Engineer: The target is excinuclease ABC subunit B, possibly a single domain of it: METYEEKKNLILDMIAFSTEDGVLPKKDYDFLFVIANALDLEKGDFNNLFLLDLPKITAKTGFRRMQQFYRLAFLMHEGKILNTNESNTIHQISISMGINPDATKKVLKKIEKAPNTVITPEALQKIYKEFHD

The starting binder is this nanobody: EVQLVESGGGLVKPGGSLRLSCAASGFTFDKSVMAWFRQAPGKEREFVSAINSDGNTLYADSVKGRFTISRDNAKNSLYLQMNSLRAEDTAVYYCARSGFFIVVPEESLYDYWGQGTLVTVSS

Predicted complex (target, then binder):
Amino acid sequence: METYEEKKNLILDMIAFSTEDGVLPKKDYDFLFVIANALDLEKGDFNNLFLLDLPKITAKTGFRRMQQFYRLAFLMHEGKILNTNESNTIHQISISMGINPDATKKVLKKIEKAPNTVITPEALQKIYKEFHD
Amino acid sequence: EVQLVESGGGLVKPGGSLRLSCAASGFTFDKSVMAWFRQAPGKEREFVSAINSDGNTLYADSVKGRFTISRDNAKNSLYLQMNSLRAEDTAVYYCARSGFFIVVPEESLYDYWGQGTLVTVSS
Repeated sequence: METYEEKKNLILDMIAFSTEDGVLPKKDYDFLFVIANALDLEKGDFNNLFLLDLPKITAKTGFRRMQQFYRLAFLMHEGKILNTNESNTIHQISISMGINPDATKKVLKKIEKAPNTVITPEALQKIYKEFHD
Repeated sequence: EVQLVESGGGLVKPGGSLRLSCAASGFTFDKSVMAWFRQAPGKEREFVSAINSDGNTLYADSVKGRFTISRDNAKNSLYLQMNSLRAEDTAVYYCARSGFFIVVPEESLYDYWGQGTLVTVSS
């Protein structure tokens, strides 16, 4: 059950990232719901995340978005190979998060080649800098 | 017991103005997220505007620039100033309270509702 809790924790971090002065605009709510559906979270569990204290985010950086995307991609690939629809979904999400498509491809390729290996923060930052300078 | 009582609805001509009020009791008003929703005949209830305890606001695109939400914590009252009214603003307007601290335009996150006040915009 740690995987389901990790999915909730990712969404909670993304809620905190998207919330300004206690306000989450409808477009951001709708986008977060799309992500929650991609992770197979129940709507009730997604809505209950709004009851929780939000993690504090000191800087809303492009690299933080890259880390969120990596966590999403890792969780979506757990124990399976993505079908065409799932692959199209993850690419559309990455574009909406402002991630360079080539960085997306590189991250996804690394996950698929070594599904039991977590990409280090240093390695992920290197990929980010390669495509987002 | 939580009570929300809307007032100020009525008949108004297009281009006119109307001010809605919501009197709240039975909870700590100044620490709550408050909202207005509306339901036109034959349609689903839709988000209009919300305001949190710090005064930060959210508006539906259809009303932004024409409607202003405000609160008076000393009077436990929520207000909606409606200007430049249009026929499509005709609806029953509901005052709602969120049990959460984040302003979100999702109806299922609001736990208490008033009975509504009718606004009719007609020539």

How does it sit?

Analyst: All structures and binding effects here are computed predictions, not experimental findings. With each chain numbered sequentially, the binder's CDR3 lies across a target loop and neighbouring helices. Its Val103 forms backbone hydrogen bonds with target Gly22 and Leu24, while Phe100, Val104 and Leu109 gather around target Phe50. Binder Ile102, Pro105 and Glu106 meet target Leu54, Lys26 and Tyr29, respectively. In CDR2, Asn52 and Asn56 hydrogen-bond to the backbone of target Asp21, and Leu58 rests on target Val23 and Pro25. This design is our baseline, and every edit is to the binder.

Engineer: Besides its backbone bonds, Val103 touches target Val23. Is the predicted effect of Val103 to Trp on affinity positive, negative, or null?

Analyst: Negative. The candidate has no reliable placement on the target. A large indole may not fit where the backbones come so close.

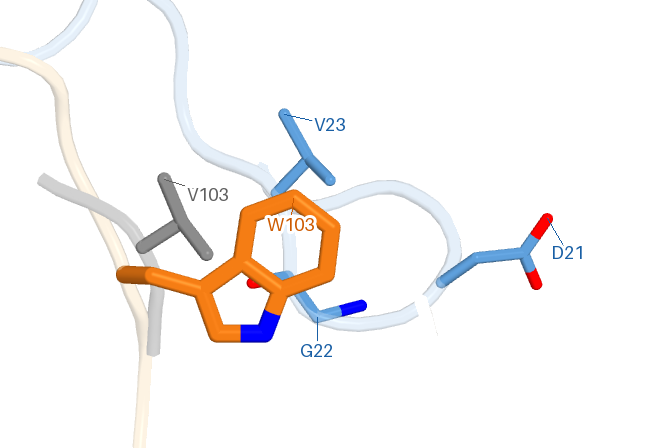
Val103 to Trp, with the old side chain gray, the new one orange, and target Asp21, Gly22 and Val23 blue. These views use one predicted model apiece and draw its polar contacts as dashes; the discussion ignores those that don't recur across predictions.

Engineer: Glu106 lies against target Tyr29. Does Glu106 to Phe improve predicted recognition of the target?

Analyst: No, predicted recognition worsens. Pairing aromatic rings sounds plausible, but the binding geometry becomes uncertain. The site may prefer glutamate's charge or flexibility.

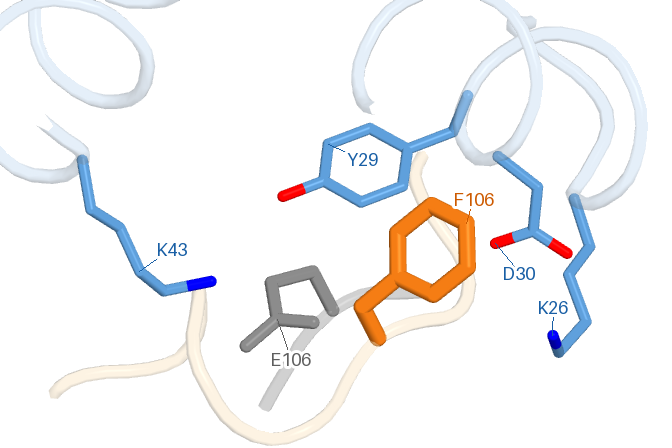
Glu106 to Phe beside target Lys26, Tyr29, Asp30 and Lys43.

Engineer: Take Ile102 to Ala, Val103 to Tyr and Leu109 to Gln. Ile102 touches target Leu54, Val103 pairs with the target loop, and Leu109 covers target Asn47 and Phe50. Would you expect a stronger or weaker binder?

Analyst: Weaker, by prediction, with no dependable pose. Lost hydrophobic contact or crowding at 103 could be responsible, but the edits cannot be separated.

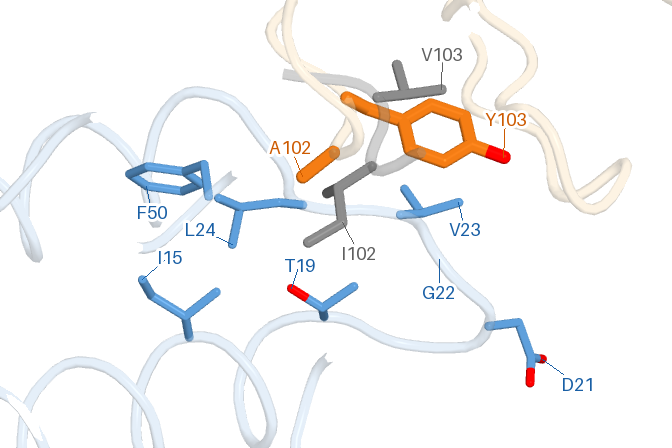
Ile102 to Ala and Val103 to Tyr among target residues including Thr19, Val23, Leu24 and Phe50.

Engineer: Back at the contact with target Tyr29, does Glu106 to Trp weaken modelled binding?

Analyst: Yes, it does, and the new contacts are uncertain. As with phenylalanine, a ring seems a poor substitute for the acidic side chain.

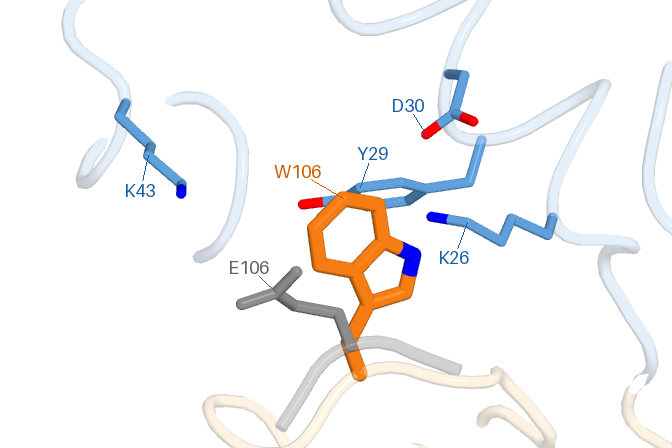
Glu106 to Trp, laid onto the baseline's pose, with target Lys26, Tyr29, Asp30 and Lys43.

Engineer: Asn52 bonds to target Asp21, Thr57 grazes target Val23, and Glu106 meets target Tyr29. Is predicted binding better after Asn52 to Lys, Thr57 to Trp and Glu106 to Ser, or not?

Analyst: It's predicted to be worse, and no clear arrangement emerges. Replacing two contacting residues while adding bulk offers several possible causes.

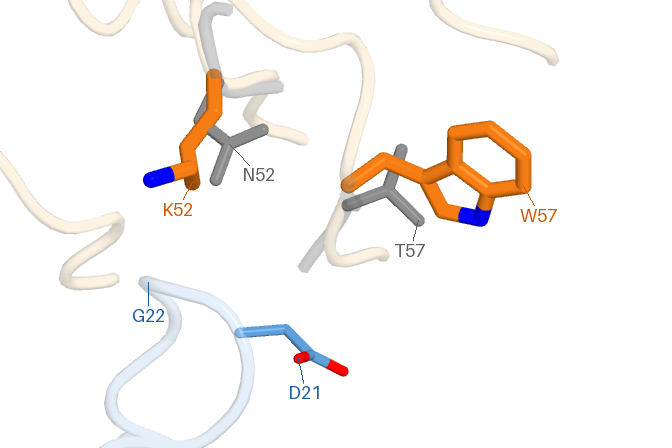
Asn52 to Lys and Thr57 to Trp near target Asp21 and Gly22.

Engineer: Phe101 only brushes target Gly22, while Val104 sits against target Tyr29 and Phe50. Is the computed effect of Phe101 to Leu with Val104 to His positive, negative, or null?

Analyst: Negative, without a trustworthy pose. Polar histidine may suit that aromatic patch less than valine does, though the edit at 101 could contribute.

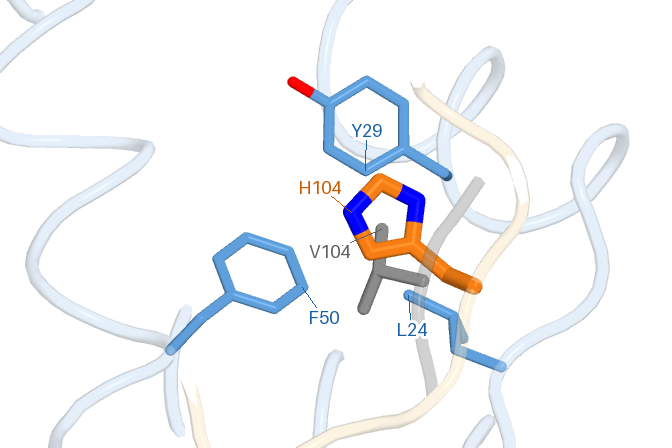
Val104 to His with target Leu24, Tyr29 and Phe50.

Engineer: Val103 bonds to target Gly22 and Leu24 and touches Val23 between them. Does Val103 to Ala confer improved recognition in the prediction?

Analyst: Yes, predicted recognition improves, and this becomes the baseline. Alanine keeps those contacts, while binder Leu58 gains contact with target Leu24 and binder Ile102 with target Thr19. Backbone bonds need no large side chain, so a methyl group may let the loops settle together. That also fits the setbacks with tryptophan and tyrosine.

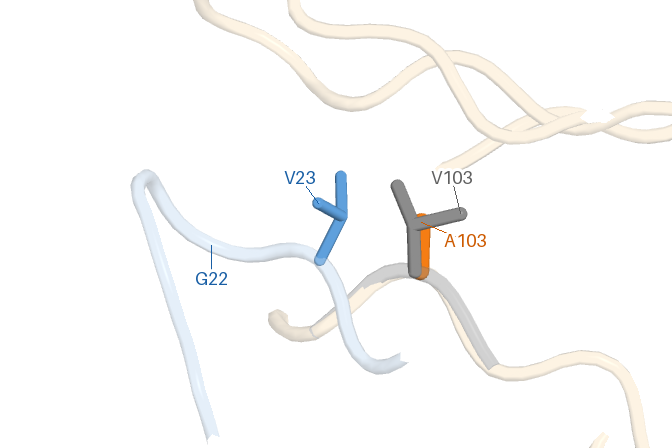
Val103 to Ala beside target Gly22 and Val23.

Engineer: In this baseline, Ser108 hydrogen-bonds to target Asn47. Would Ser108 to Lys make a stronger or weaker binder?

Analyst: Weaker, according to the prediction. Its placement is unresolved, but a long, positive side chain could be crowded here or repelled by target Lys43.

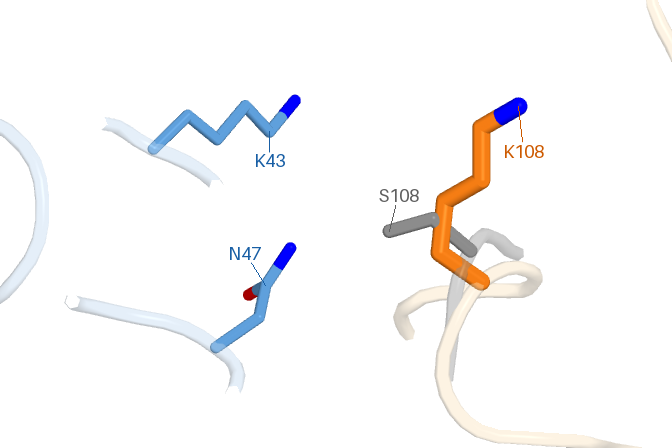
Ser108 to Lys near target Lys43 and Asn47.

Engineer: Val104 touches target Tyr29 and Phe50. Glu106 also touches that tyrosine and now forms a salt bridge with target Lys43. Does Val104 to Tyr with Glu106 to Met weaken binding?

Analyst: Yes, predicted binding is far worse, with no settled pose. Methionine cannot form the salt bridge, and tyrosine may overfill valine's space. Either or both could matter.

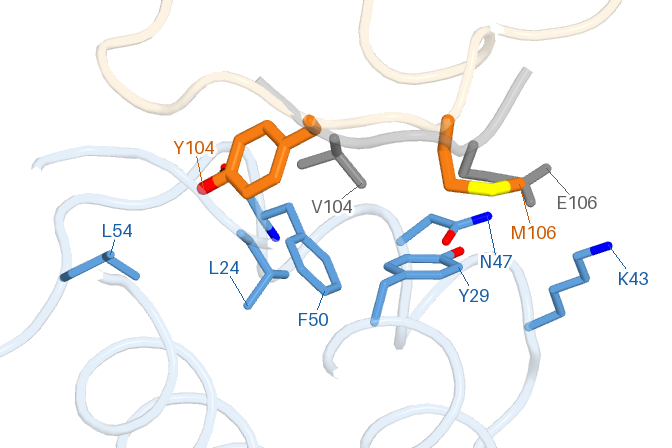
Val104 to Tyr and Glu106 to Met among target residues including Tyr29, Lys43 and Phe50.

Engineer: Ala103 pairs with the target loop, and Glu106 engages target Tyr29 and Lys43. Is binding better after Ala103 to Val and Glu106 to Ser, or not?

Analyst: It's predicted to be far worse, and the contacts cannot be assigned. This undoes the favorable alanine edit and removes the negative charge, so the costs probably combine.

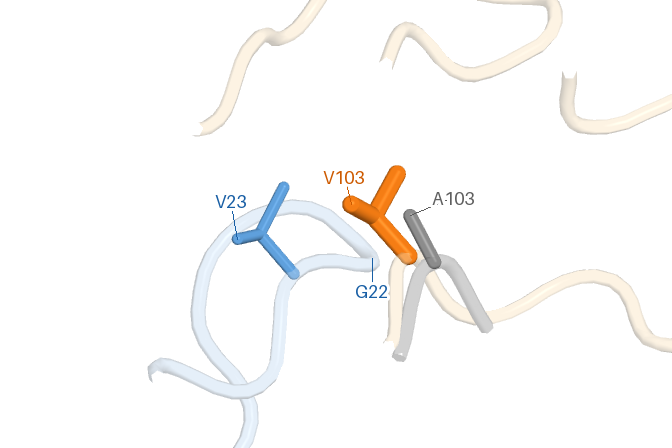
Ala103 to Val beside target Gly22 and Val23.

Engineer: Phe100 rests on target Phe50 and Leu51, and Phe101 skims target Gly22. Is the predicted effect of Phe100 to Val with Phe101 to Lys positive, negative, or null?

Analyst: Positive, and both join the baseline. Val100 still meets target Phe50, and Lys101 forms a salt bridge with target Asp53. Binder Ile102 gains target Leu24 and Phe50, Val104 trades target Tyr29 for Leu24, and Leu58 loses target Leu24. The charge pair or the repacking may help, but neither edit is tested alone.

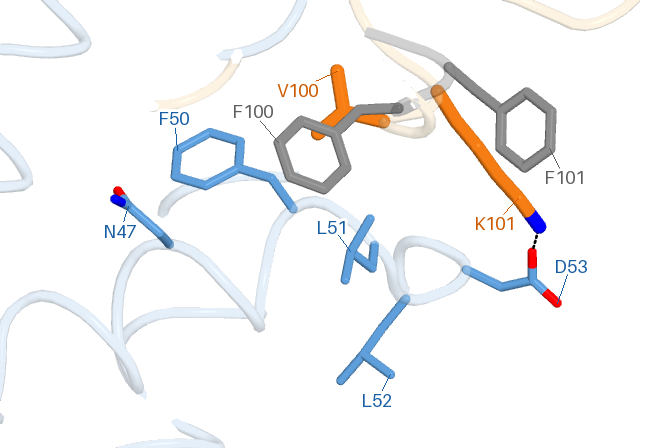
Phe100 to Val and Phe101 to Lys with target Asn47, Phe50, Leu51, Leu52 and Asp53.

Engineer: Ser108 still hydrogen-bonds to target Asn47. Does Ser108 to Gly improve recognition?

Analyst: Yes, modelled recognition improves, so glycine is carried forward. It only grazes target Asn47, but binder Val104 and Pro105 gain contact with target Tyr29. Meanwhile Lys101 loses its salt bridge, and Ile102 loses target Leu24 and Phe50. Glycine's small size and backbone freedom may let CDR3 sit more comfortably, consistent with lysine faring worse.

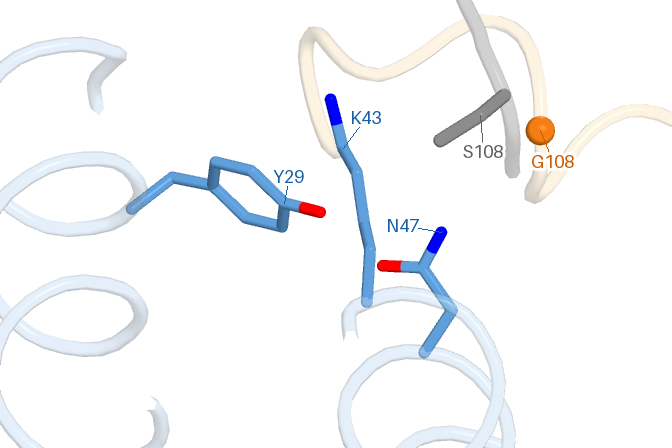
Ser108 to Gly with target Tyr29, Lys43 and Asn47.

Engineer: Asn52 now bonds to the backbone of target Asp21 and Gly22, Thr57 brushes target Val23, and Leu109 covers target Asn47 and Phe50. With Asn52 to Gly, Thr57 to Asn and Leu109 to Thr, would you expect a stronger or weaker binder?

Analyst: Much weaker, as modelled. Gly52 makes no lasting contact, while Asn57 and Thr109 keep their predecessors' partners. The lost hydrogen bonds are the most visible suspect, although threonine also offers less hydrophobic surface than leucine.

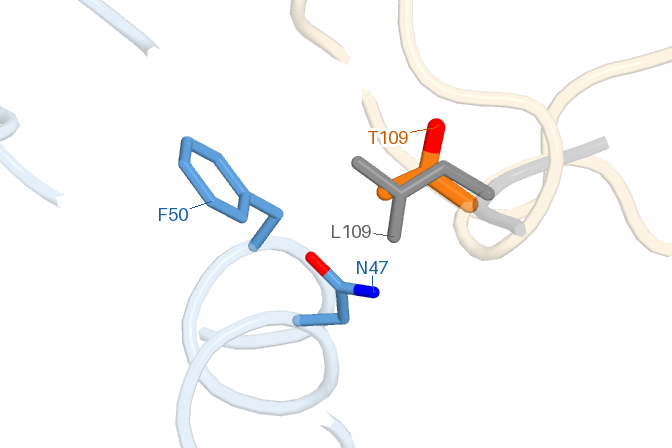
Leu109 to Thr against target Asn47 and Phe50.

Engineer: The binder's Asp30, in CDR1, has no persistent contact with the target. Does Asp30 to Ser weaken binding?

Analyst: No, predicted binding looks about the same, and the baseline keeps aspartate. Serine finds no partner either, which probably explains the indifference.

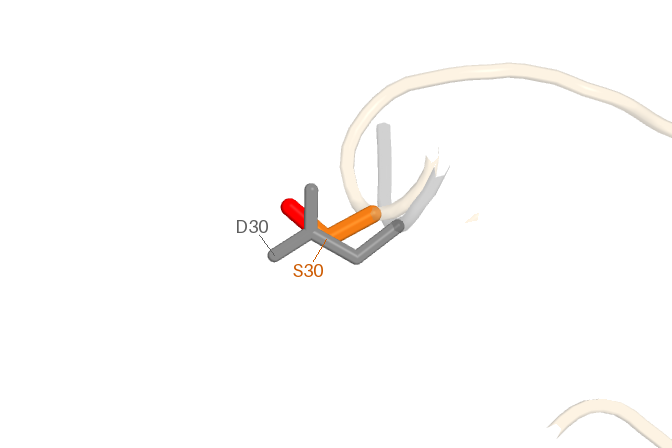
Binder Asp30 to Ser, with no target residue close enough to draw.

Engineer: Glu106 still touches target Tyr29 and pairs with target Lys43. Is binding better after Glu106 to Ile, or not?

Analyst: Not better. It's predicted to be worse. Isoleucine keeps the tyrosine contact but loses the salt bridge. Binder Val104 and Pro105 lose target Tyr29, and Val100 loses a contact it has in the baseline with target Leu51. Lys101 gains a backbone bond to target Phe50 and contacts with target Leu51 and Leu52, apparently too little to compensate. Alongside the other edits at 106, this suggests that the charge matters.

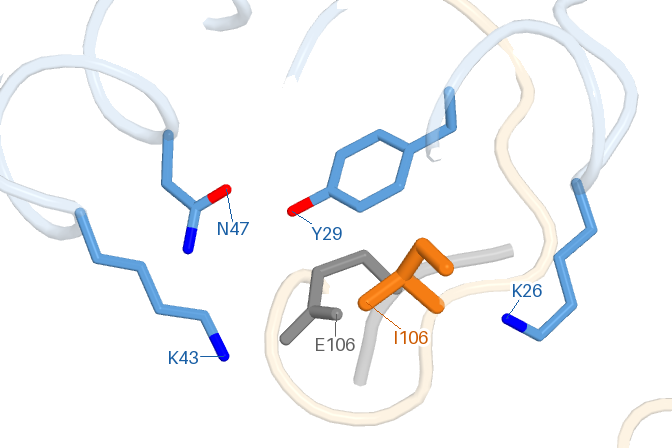
Glu106 to Ile with target Lys26, Tyr29, Lys43 and Asn47.

Engineer: Asn56 touches target Asp21 and bonds to its backbone, while binder Gly99 and Asp111 have no regular target partners. Is the expected effect of Asn56 to Tyr, Gly99 to Leu and Asp111 to Gly positive, negative, or null?

Analyst: Positive, and all three enter the baseline. Tyr56 lies against target Asp21 without the hydrogen bond, Leu99 just reaches target Leu51, and Gly111 stays unengaged. Glu106 gains a hydrogen bond to target Asn47, Ile102 exchanges target Val23 and Leu54 for Phe50, and Pro105 loses target Tyr29. CDR3 may be shifting favorably, but these mixed contacts single out no cause.

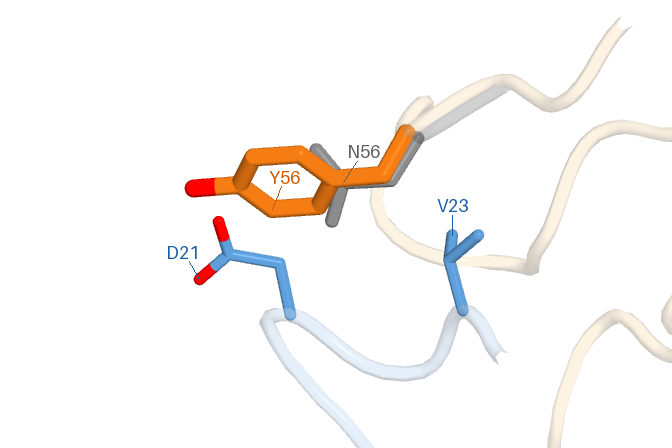
Asn56 to Tyr beside target Asp21 and Val23.

Engineer: Val104 meets target Tyr29 and Phe50, and Leu109 meets target Asn47 and Phe50. Does Val104 to Ile with Leu109 to Gln improve recognition?

Analyst: No, predicted recognition worsens. Ile104 adds target Leu24, and Gln109 hydrogen-bonds to target Asn47 while keeping Phe50. However, Glu106 loses its salt bridge, Leu58 loses target Pro25, and Ile102 moves from target Phe50 back to Val23 and Leu54. The local gains may come at the expense of the wider fit.

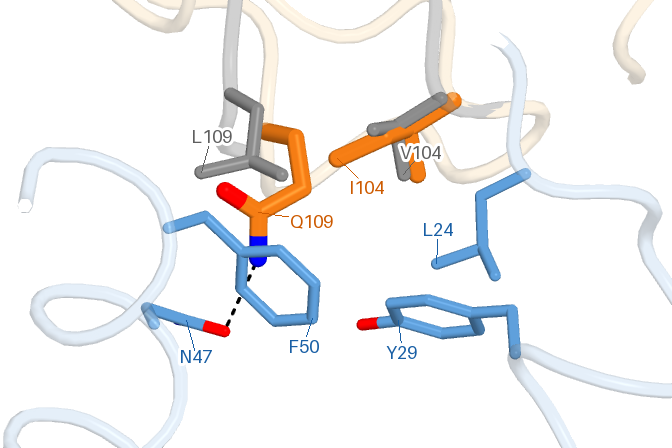
Val104 to Ile and Leu109 to Gln with target Leu24, Tyr29, Asn47 and Phe50.

Engineer: Which design comes out best overall?

Analyst: The baseline carrying Asn56 to Tyr, Gly99 to Leu, Phe100 to Val, Phe101 to Lys, Val103 to Ala, Ser108 to Gly and Asp111 to Gly. It is predicted to bind far better than the start, with a confidently modelled interface. Its sequence is: EVQLVESGGGLVKPGGSLRLSCAASGFTFDKSVMAWFRQAPGKEREFVSAINSDGYTLYADSVKGRFTISRDNAKNSLYLQMNSLRAEDTAVYYCARSLVKIAVPEEGLYGYWGQGTLVTVSS

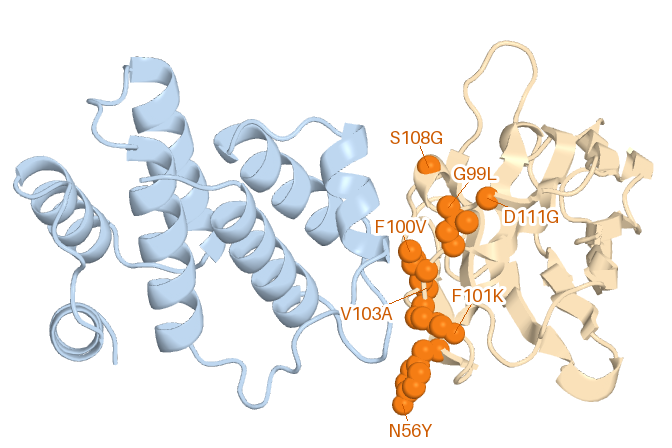
The whole final complex, with the target pale blue, the binder pale orange, and side chains that differ from the start as orange spheres.

Engineer: What does this target want from a binder?

Analyst: The predictions favor a close fit to the backbone of the target loop from Asp21 to Leu24. Binder Asn52 and a small Ala103 supply the hydrogen bonds, with Tyr56 and Leu58 lying alongside. Around target Phe50, they favor aliphatic side chains at binder 100, 102, 104 and 109, although that evidence comes from combined edits. Binder Pro105 rests on target Lys26, and glutamate is preferred at 106, where it reaches target Tyr29, Lys43 and Asn47. At binder 108, glycine is favored even at the cost of a hydrogen bond.

The predictions disfavor bulk at binder 103, lysine at 108 and uncharged replacements at 106. Less certainly, they also disfavor rings at 104, polar residues at 109 and the loss of Asn52.